The target was the YfcL protein from Marinomonas primoryensis.

Target sequence: MTITFAERADQLCDRLREMEHHAEEGDQLFYCAYLLGLLGLHSGTEGEGQKVFDNAFTTILQETLEVEGVMESDQENITALWETICKKEIS

Starting minibinder sequence: SEEEKEEILRILRRRLERIRNRFKEIKDEADDDVVERFYDRFKLYVAAQRRLQRFLKYGDDDDEEEIEELMAEVEILAEALEDFIEEVEEELRQ

Predicted complex (target, then binder):
């Protein structure tokens, strides 16, 4: 099963949009929006493979969170959300 | 223009974080209905940002009218959120 990077990014964004739509907690809304924005920015790279995309994005996410000076608690929660959505359906 | 699009998107992401952090500083002092109204509006802003981001990444660069409409919507909603936060901050200072 080979999914393109664009297809994987769309799949993950769709899940985040659903979570964002039902979010009643303000922090959850922010975390969803942060990931959605970053996924949209970095999803256009050519490539295939769910695990390849997810691993590359994990690195990008960690670097971005540090460079932008995001609070440690927010970094932890955004990373946990990312891990949740990328593992929701086992590849 | 690709570099310009990426810089615009980065600026939008930083503005999103600043707006959320500013409200988070006063959230515990605000009434529950004020917090709910903030997040209803924040949802609209997030959706508008996402539409602009997707169009800049995947859309037709020549559709200047669509880009302008999306950017205007983001700006209007961001300003409304910032004005809302300022009003709440003034009320809390008494």

All structures and outcomes here were computed predictions, not measurements, and real binding may differ.

## Candidate 1: positions 20, 24 and 42

The binder received asparagine in place of both Arg20 and Lys24 on helix 1, and valine in place of Phe42 on helix 2. Both basic residues had formed salt bridges with the target's Asp27 and Asp74, while Phe42 lay against its Leu29 and Phe30.

Against the starting design, which was the first template, the set was predicted to be deleterious. No reliable binding pose emerged. Lost charge pairing or reduced nonpolar bulk could have been responsible.

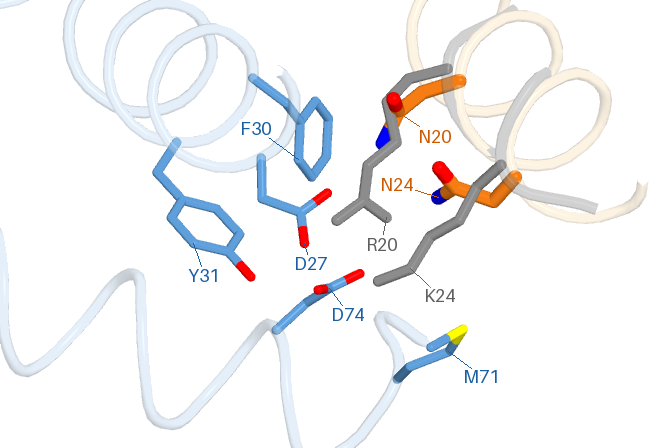
Asparagines at 20 and 24 overlaid on the template's pose near target Asp27 and Asp74, with old side chains gray, new ones orange and target residues blue. These views use one predicted model apiece and draw its polar contacts as dashes; the text follows the consensus of the predictions, so the two can differ.

## Candidate 2: position 43

Helix 2 took arginine in place of Lys43, which had rested on the target's Leu29. Although it preserved the charge, the mutation was predicted to be deleterious. The binder could not be placed with confidence, leaving no contacts to explain why.

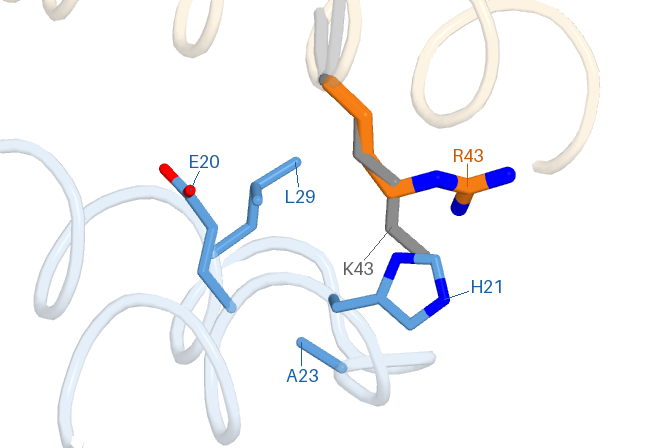
Arginine at 43 overlaid on the template's pose near target Glu20, His21 and Leu29.

## Candidate 3: position 17

This candidate had isoleucine in place of Glu17, a helix 1 residue that touched the target's Phe30 and sat near its similarly charged Glu68.

The mutation was predicted to be strongly beneficial, and the candidate became the template. Ile17 packed against target Tyr34, Glu68 and Val70, and binder Asn21 gained a hydrogen bond to the backbone of target Gly69. Relieving repulsion while covering a nonpolar patch probably explained the gain.

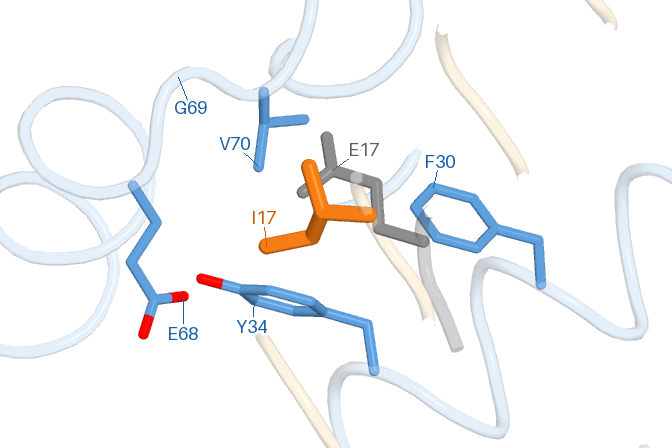
Isoleucine in place of Glu17 among target Phe30, Tyr34, Glu68 and Val70.

## Candidate 4: position 57

Arginine in place of Lys57 altered a helix 2 residue that hydrogen-bonded to the target's Ser43. The predicted effect was neutral, so the template stayed. Arg57 formed a salt bridge with target Asp10 instead, perhaps an even trade of polar contacts.

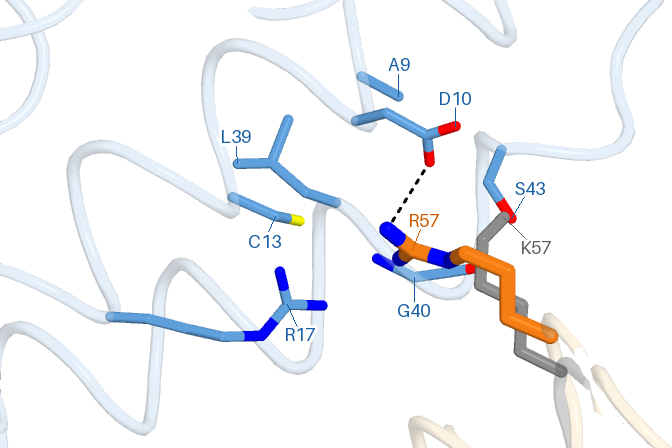
Arginine in place of Lys57 near target Asp10, Cys13 and Ser43.

## Candidate 5: position 66

On helix 3, leucine was tried in place of Glu66, which had no consistent contact with the target. This was predicted to be neutral and was not kept. The leucine also stayed out of the interface, which likely explained the result.

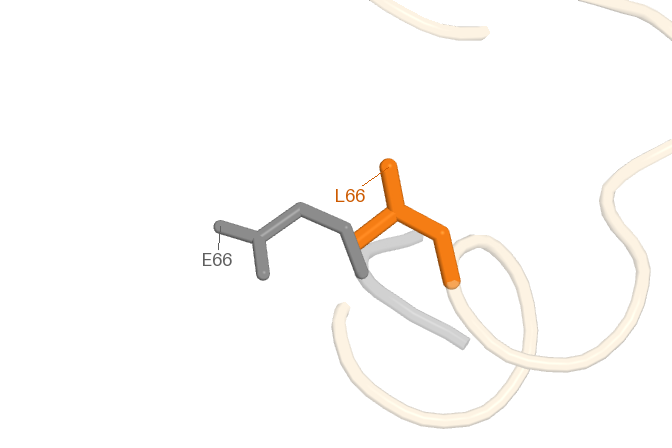
Leucine in place of Glu66, with no target residue near enough to show.

## Candidate 6: positions 53, 57 and 58

Helix 2 received isoleucine in place of Gln53, arginine in place of Lys57 and leucine in place of Tyr58. On the target, Gln53 had grazed Leu36 and Gly37, Lys57 had bonded to Ser43, and Tyr58 had just reached Asp10.

Together they were predicted to be strongly beneficial, and all three entered the template. Ile53 settled on target Leu36, Arg57 paired with target Asp10 and lay against Cys13 and Ser43, and Leu58 made no lasting contact. Arg57 alone had been neutral, so the gain presumably required at least one of the other mutations.

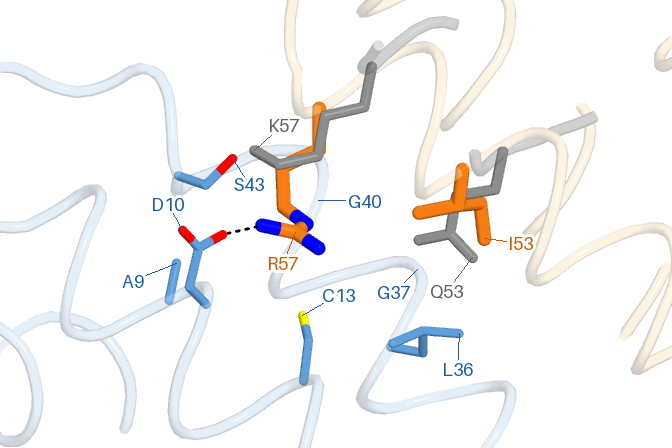
Arginine at 57 and isoleucine at 53 near target Asp10, Cys13, Leu36 and Ser43.

## Candidate 7: positions 9, 20 and 42

The mutations were methionine in place of Leu9, glycine in place of Arg20 and tyrosine in place of Phe42. Leu9, on helix 1, had touched the target's Leu41, Arg20 its Asp27, Phe30 and Asp74, and Phe42 its Leu29 and Phe30.

A strongly deleterious effect was predicted, and no dependable pose was found. Glycine cannot form arginine's salt bridges and tends to destabilize helices, making it a plausible but unisolated cause.

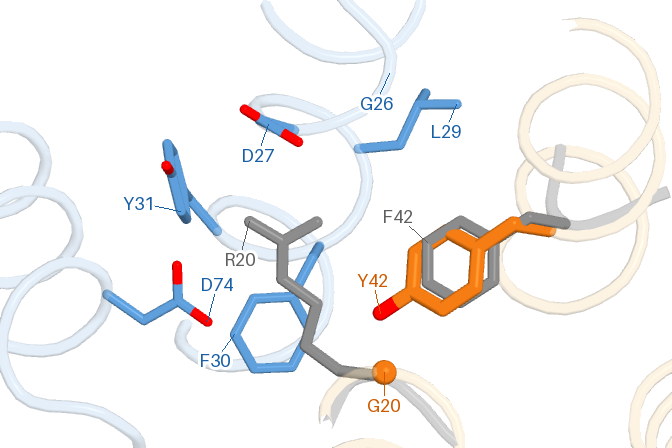
Glycine at 20 and tyrosine at 42 overlaid on the template's pose near target Asp27, Leu29, Phe30 and Asp74.

## Candidate 8: positions 13, 46 and 57

This candidate carried tyrosine in place of Arg13, histidine in place of Val46 and glutamine in place of Arg57. Arg13, on helix 1, had contacted the target's Tyr34 and Leu38 and paired with its Glu68. On helix 2, Val46 had covered target Ala33, and Arg57 had paired with target Asp10.

The combination was predicted to be strongly deleterious. All three new residues made hydrogen bonds to the target: Tyr13 to the backbone of Tyr34 and Leu38, His46 to Glu20, and Gln57 to Ser43 and the Gly40 backbone. These apparently could not offset the lost salt bridges or the cost of fitting larger, partly polar rings.

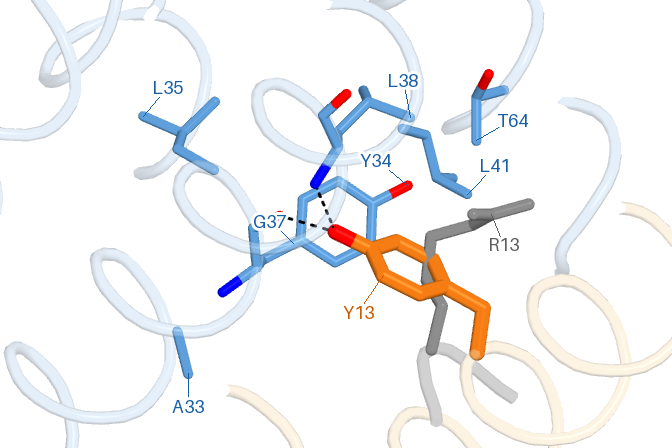
Tyrosine in place of Arg13 near target Tyr34, Gly37 and Leu38.

## Candidate 9: position 54

Glutamate in place of Arg54 reversed a helix 2 charge that had no stable target partner in the template. The reversal was predicted to be neutral and was left behind. Glu54 gained a salt bridge with target Arg17, possibly too exposed to water to add much.

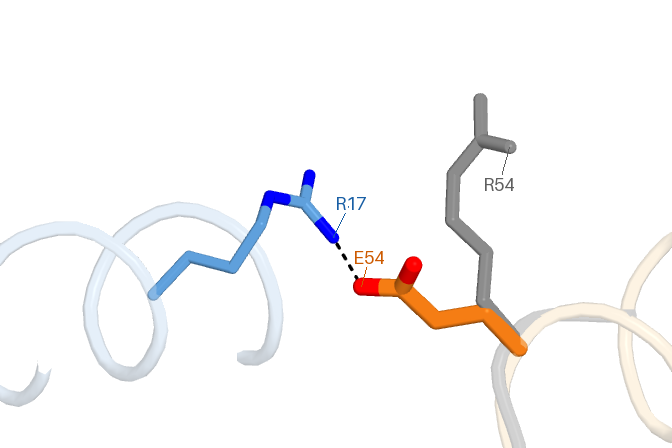
Glutamate in place of Arg54 beside target Arg17.

## Candidate 10: positions 9 and 46

Tyrosine in place of Leu9 and isoleucine in place of Val46 enlarged side chains resting on the target's Leu41 and Ala33, respectively.

The pair was predicted to be neutral, and the template stood. Tyr9 added a hydrogen bond to the backbone of target Gly40, and Ile46 reached target Glu20 and Leu29. Binder Arg57 lost its packing against target Cys13 and Ser43, which may have cancelled these gains.

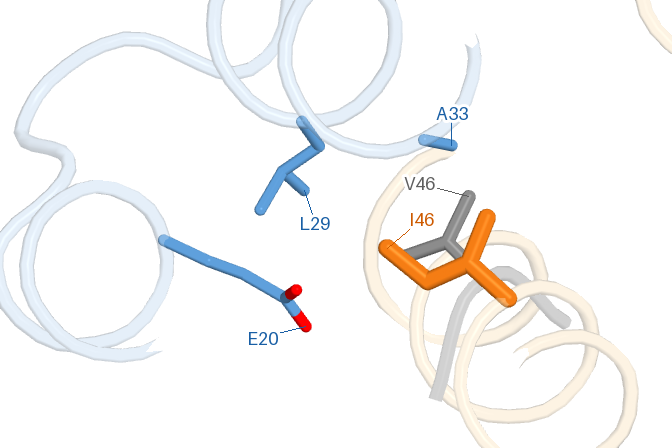
Isoleucine in place of Val46 near target Glu20, Leu29 and Ala33.

## Candidate 11: positions 13 and 24

Helix 1 took alanine in place of Arg13 and arginine in place of Lys24. Arg13 had engaged the target's Tyr34, Leu38 and Glu68, and Lys24 its Met71, Ser73 and Asp74.

The predicted effect was deleterious. Ala13 made no sustained contact, while Arg24 kept target Met71 and Asp74 but lost the hydrogen bond to Ser73. Binder Asn21 also lost its bond to target Gly69. Either mutation could have contributed, with alanine probably too short to cover the surface.

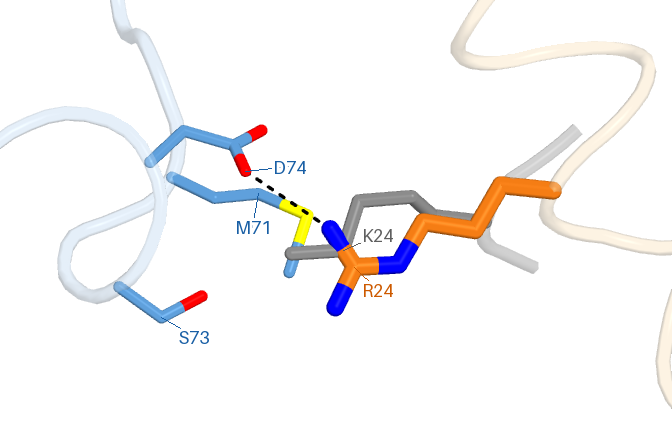
Arginine in place of Lys24 near target Met71, Ser73 and Asp74.

## Candidate 12: position 10

Glutamine was put in place of Arg10, a helix 1 residue then without a regular target contact. Predicted to be neutral, it was not carried forward. Gln10 found no partner either, so the interface was probably little affected.

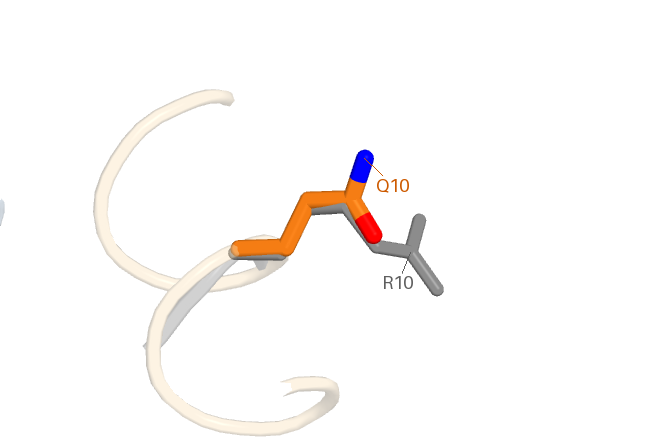
Glutamine in place of Arg10, with no target residue within drawing range.

## Candidate 13: positions 9 and 17

Valine in place of Leu9 came with alanine in place of Ile17. Leu9 had met the target's Leu41, and Ile17 its Tyr34, Glu68 and Val70.

Shortening both was predicted to be deleterious. Val9 still reached target Leu41, although binder Glu6 no longer did, and Ala17 only brushed its patch. This suggested that position 17 needed nonpolar bulk as well as the absence of negative charge, though alanine was not tested alone.

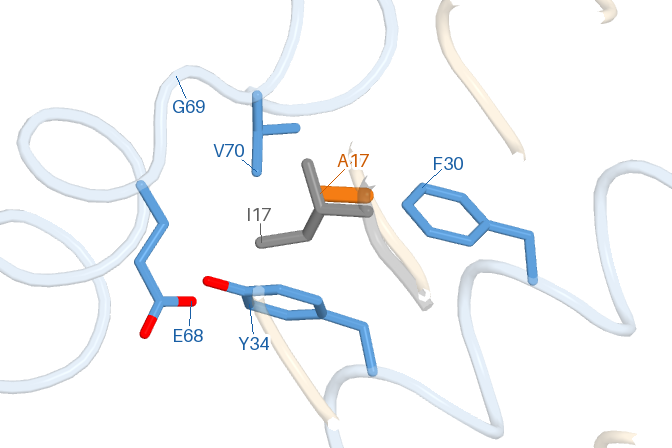
Alanine in place of Ile17 near target Phe30, Tyr34, Glu68 and Val70.

## Candidate 14: positions 9 and 13

Isoleucine went in place of both Leu9, which lay on the target's Leu41, and Arg13, which touched its Tyr34 and Leu38 and paired with its Glu68.

This candidate was predicted to be beneficial and became the template. Ile9 packed against target Gly40 and Leu41, and Ile13 against target Tyr34 and Gly37. Binder Arg10 and Ile17 gained contacts with target Leu41 and Phe30, respectively. Glycines leave a helix face shallow and open, and close nonpolar packing there may have outweighed the lost salt bridge. Neither mutation could be credited separately.

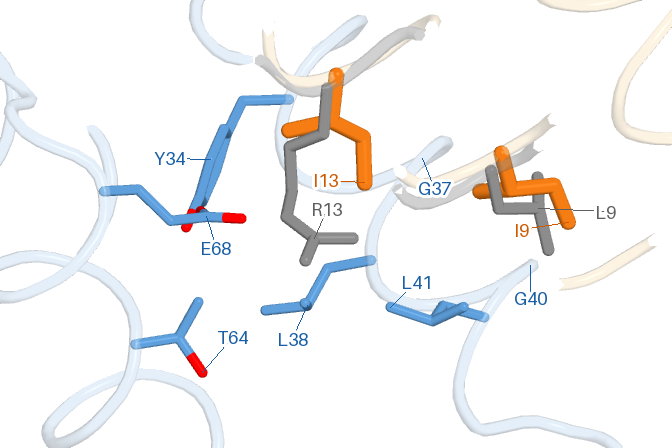
Isoleucines at 9 and 13 near target Tyr34, Gly37, Gly40 and Leu41.

## Candidate 15: positions 20, 47 and 50

The binder received lysine in place of Arg20 and, on helix 2, glycine in place of Ala47 and tyrosine in place of Arg50. Arg20 had bridged the target's Asp27 and Asp74, and Ala47 had skimmed its Glu20. Arg50 had paired with that glutamate while lying along target Arg17 and Leu36.

These mutations were predicted to be deleterious. Lys20 preserved arginine's contacts, whereas Tyr50 kept target Arg17 and Leu36 but lost Glu20. The missing salt bridge, or a helix loosened by Gly47, offered the likelier explanations.

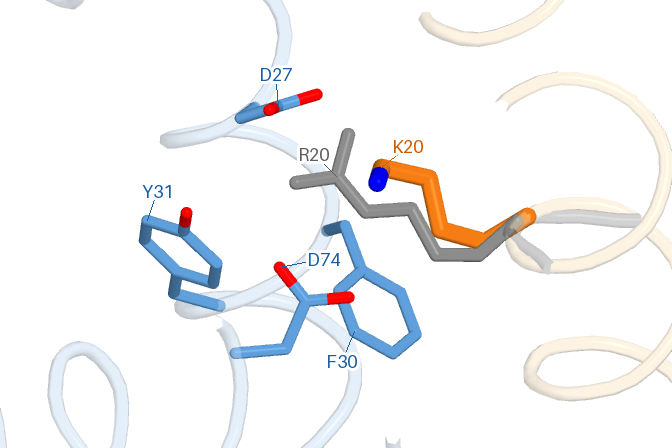
Lysine in place of Arg20 near target Asp27, Phe30 and Asp74.

## Candidate 16: position 50

Proline in place of Arg50 changed only the residue contacting the target's Arg17, Glu20 and Leu36. A deleterious effect was predicted. Pro50 retained just Leu36, and binder Arg57 lost its salt bridge to target Asp10, which paired with binder Arg54 instead. Both the lost charge and proline's tendency to distort helices may have mattered.

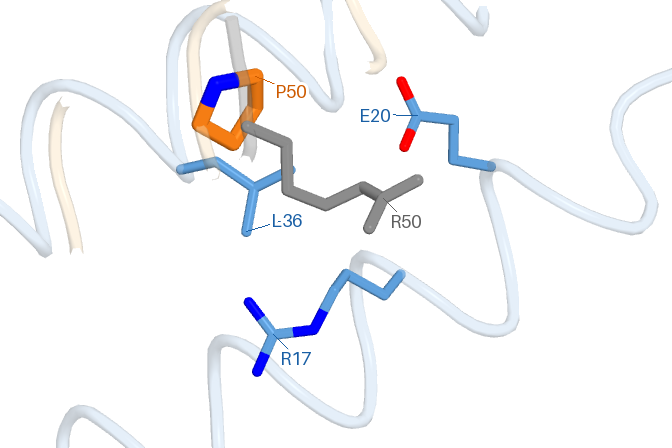
Proline in place of Arg50 near target Arg17, Glu20 and Leu36.

## The resulting design

Candidate 14 was the best overall, and its accumulated mutations were predicted to be strongly beneficial relative to the start. It carried isoleucine in place of Leu9, Arg13, Glu17 and Gln53, arginine in place of Lys57, and leucine in place of Tyr58.

Final sequence: SEEEKEEIIRILIRRLIRIRNRFKEIKDEADDDVVERFYDRFKLYVAAQRRLIRFLRLGDDDDEEEIEELMAEVEILAEALEDFIEEVEEELRQ

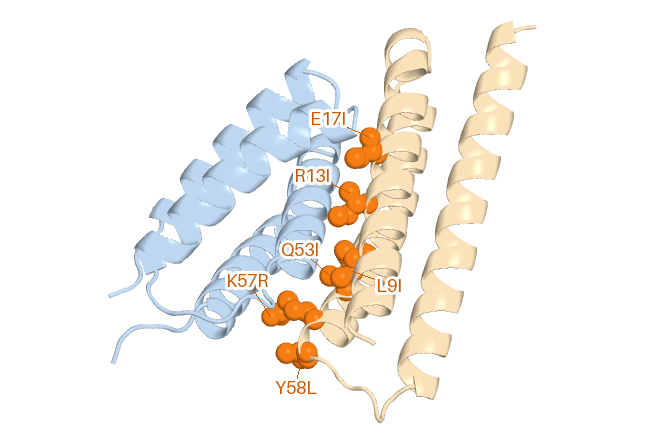
The final complex, with the target pale blue, the binder pale orange and side chains that differ from the start as orange spheres.

## What this target wanted from a binder

The predictions favored medium-sized, branched nonpolar side chains at binder positions 9, 13 and 17, covering the target's Phe30, Tyr34, Gly37, Gly40, Leu41 and Val70. The evidence was clearest for Ile17. Binder Leu16, Phe42 and Val46 extended this core over target Leu29 and Ala33.

Around the core, the favored designs had basic residues facing target acids: binder Arg20 with Asp27 and Asp74, Lys24 with Asp74, Arg50 with Glu20, and Arg57 with Asp10. Introducing Arg57 helped only together with Ile53 and Leu58.

The predictions argued against glutamate at binder position 17, arginine at 43 and proline at 50. Less certainly, since these came in combinations, they disfavored alanine at 13 or 17, glycine within the helices, and loss of the charge at 20. Extra hydrogen bonds or salt bridges did not by themselves ensure better predicted binding.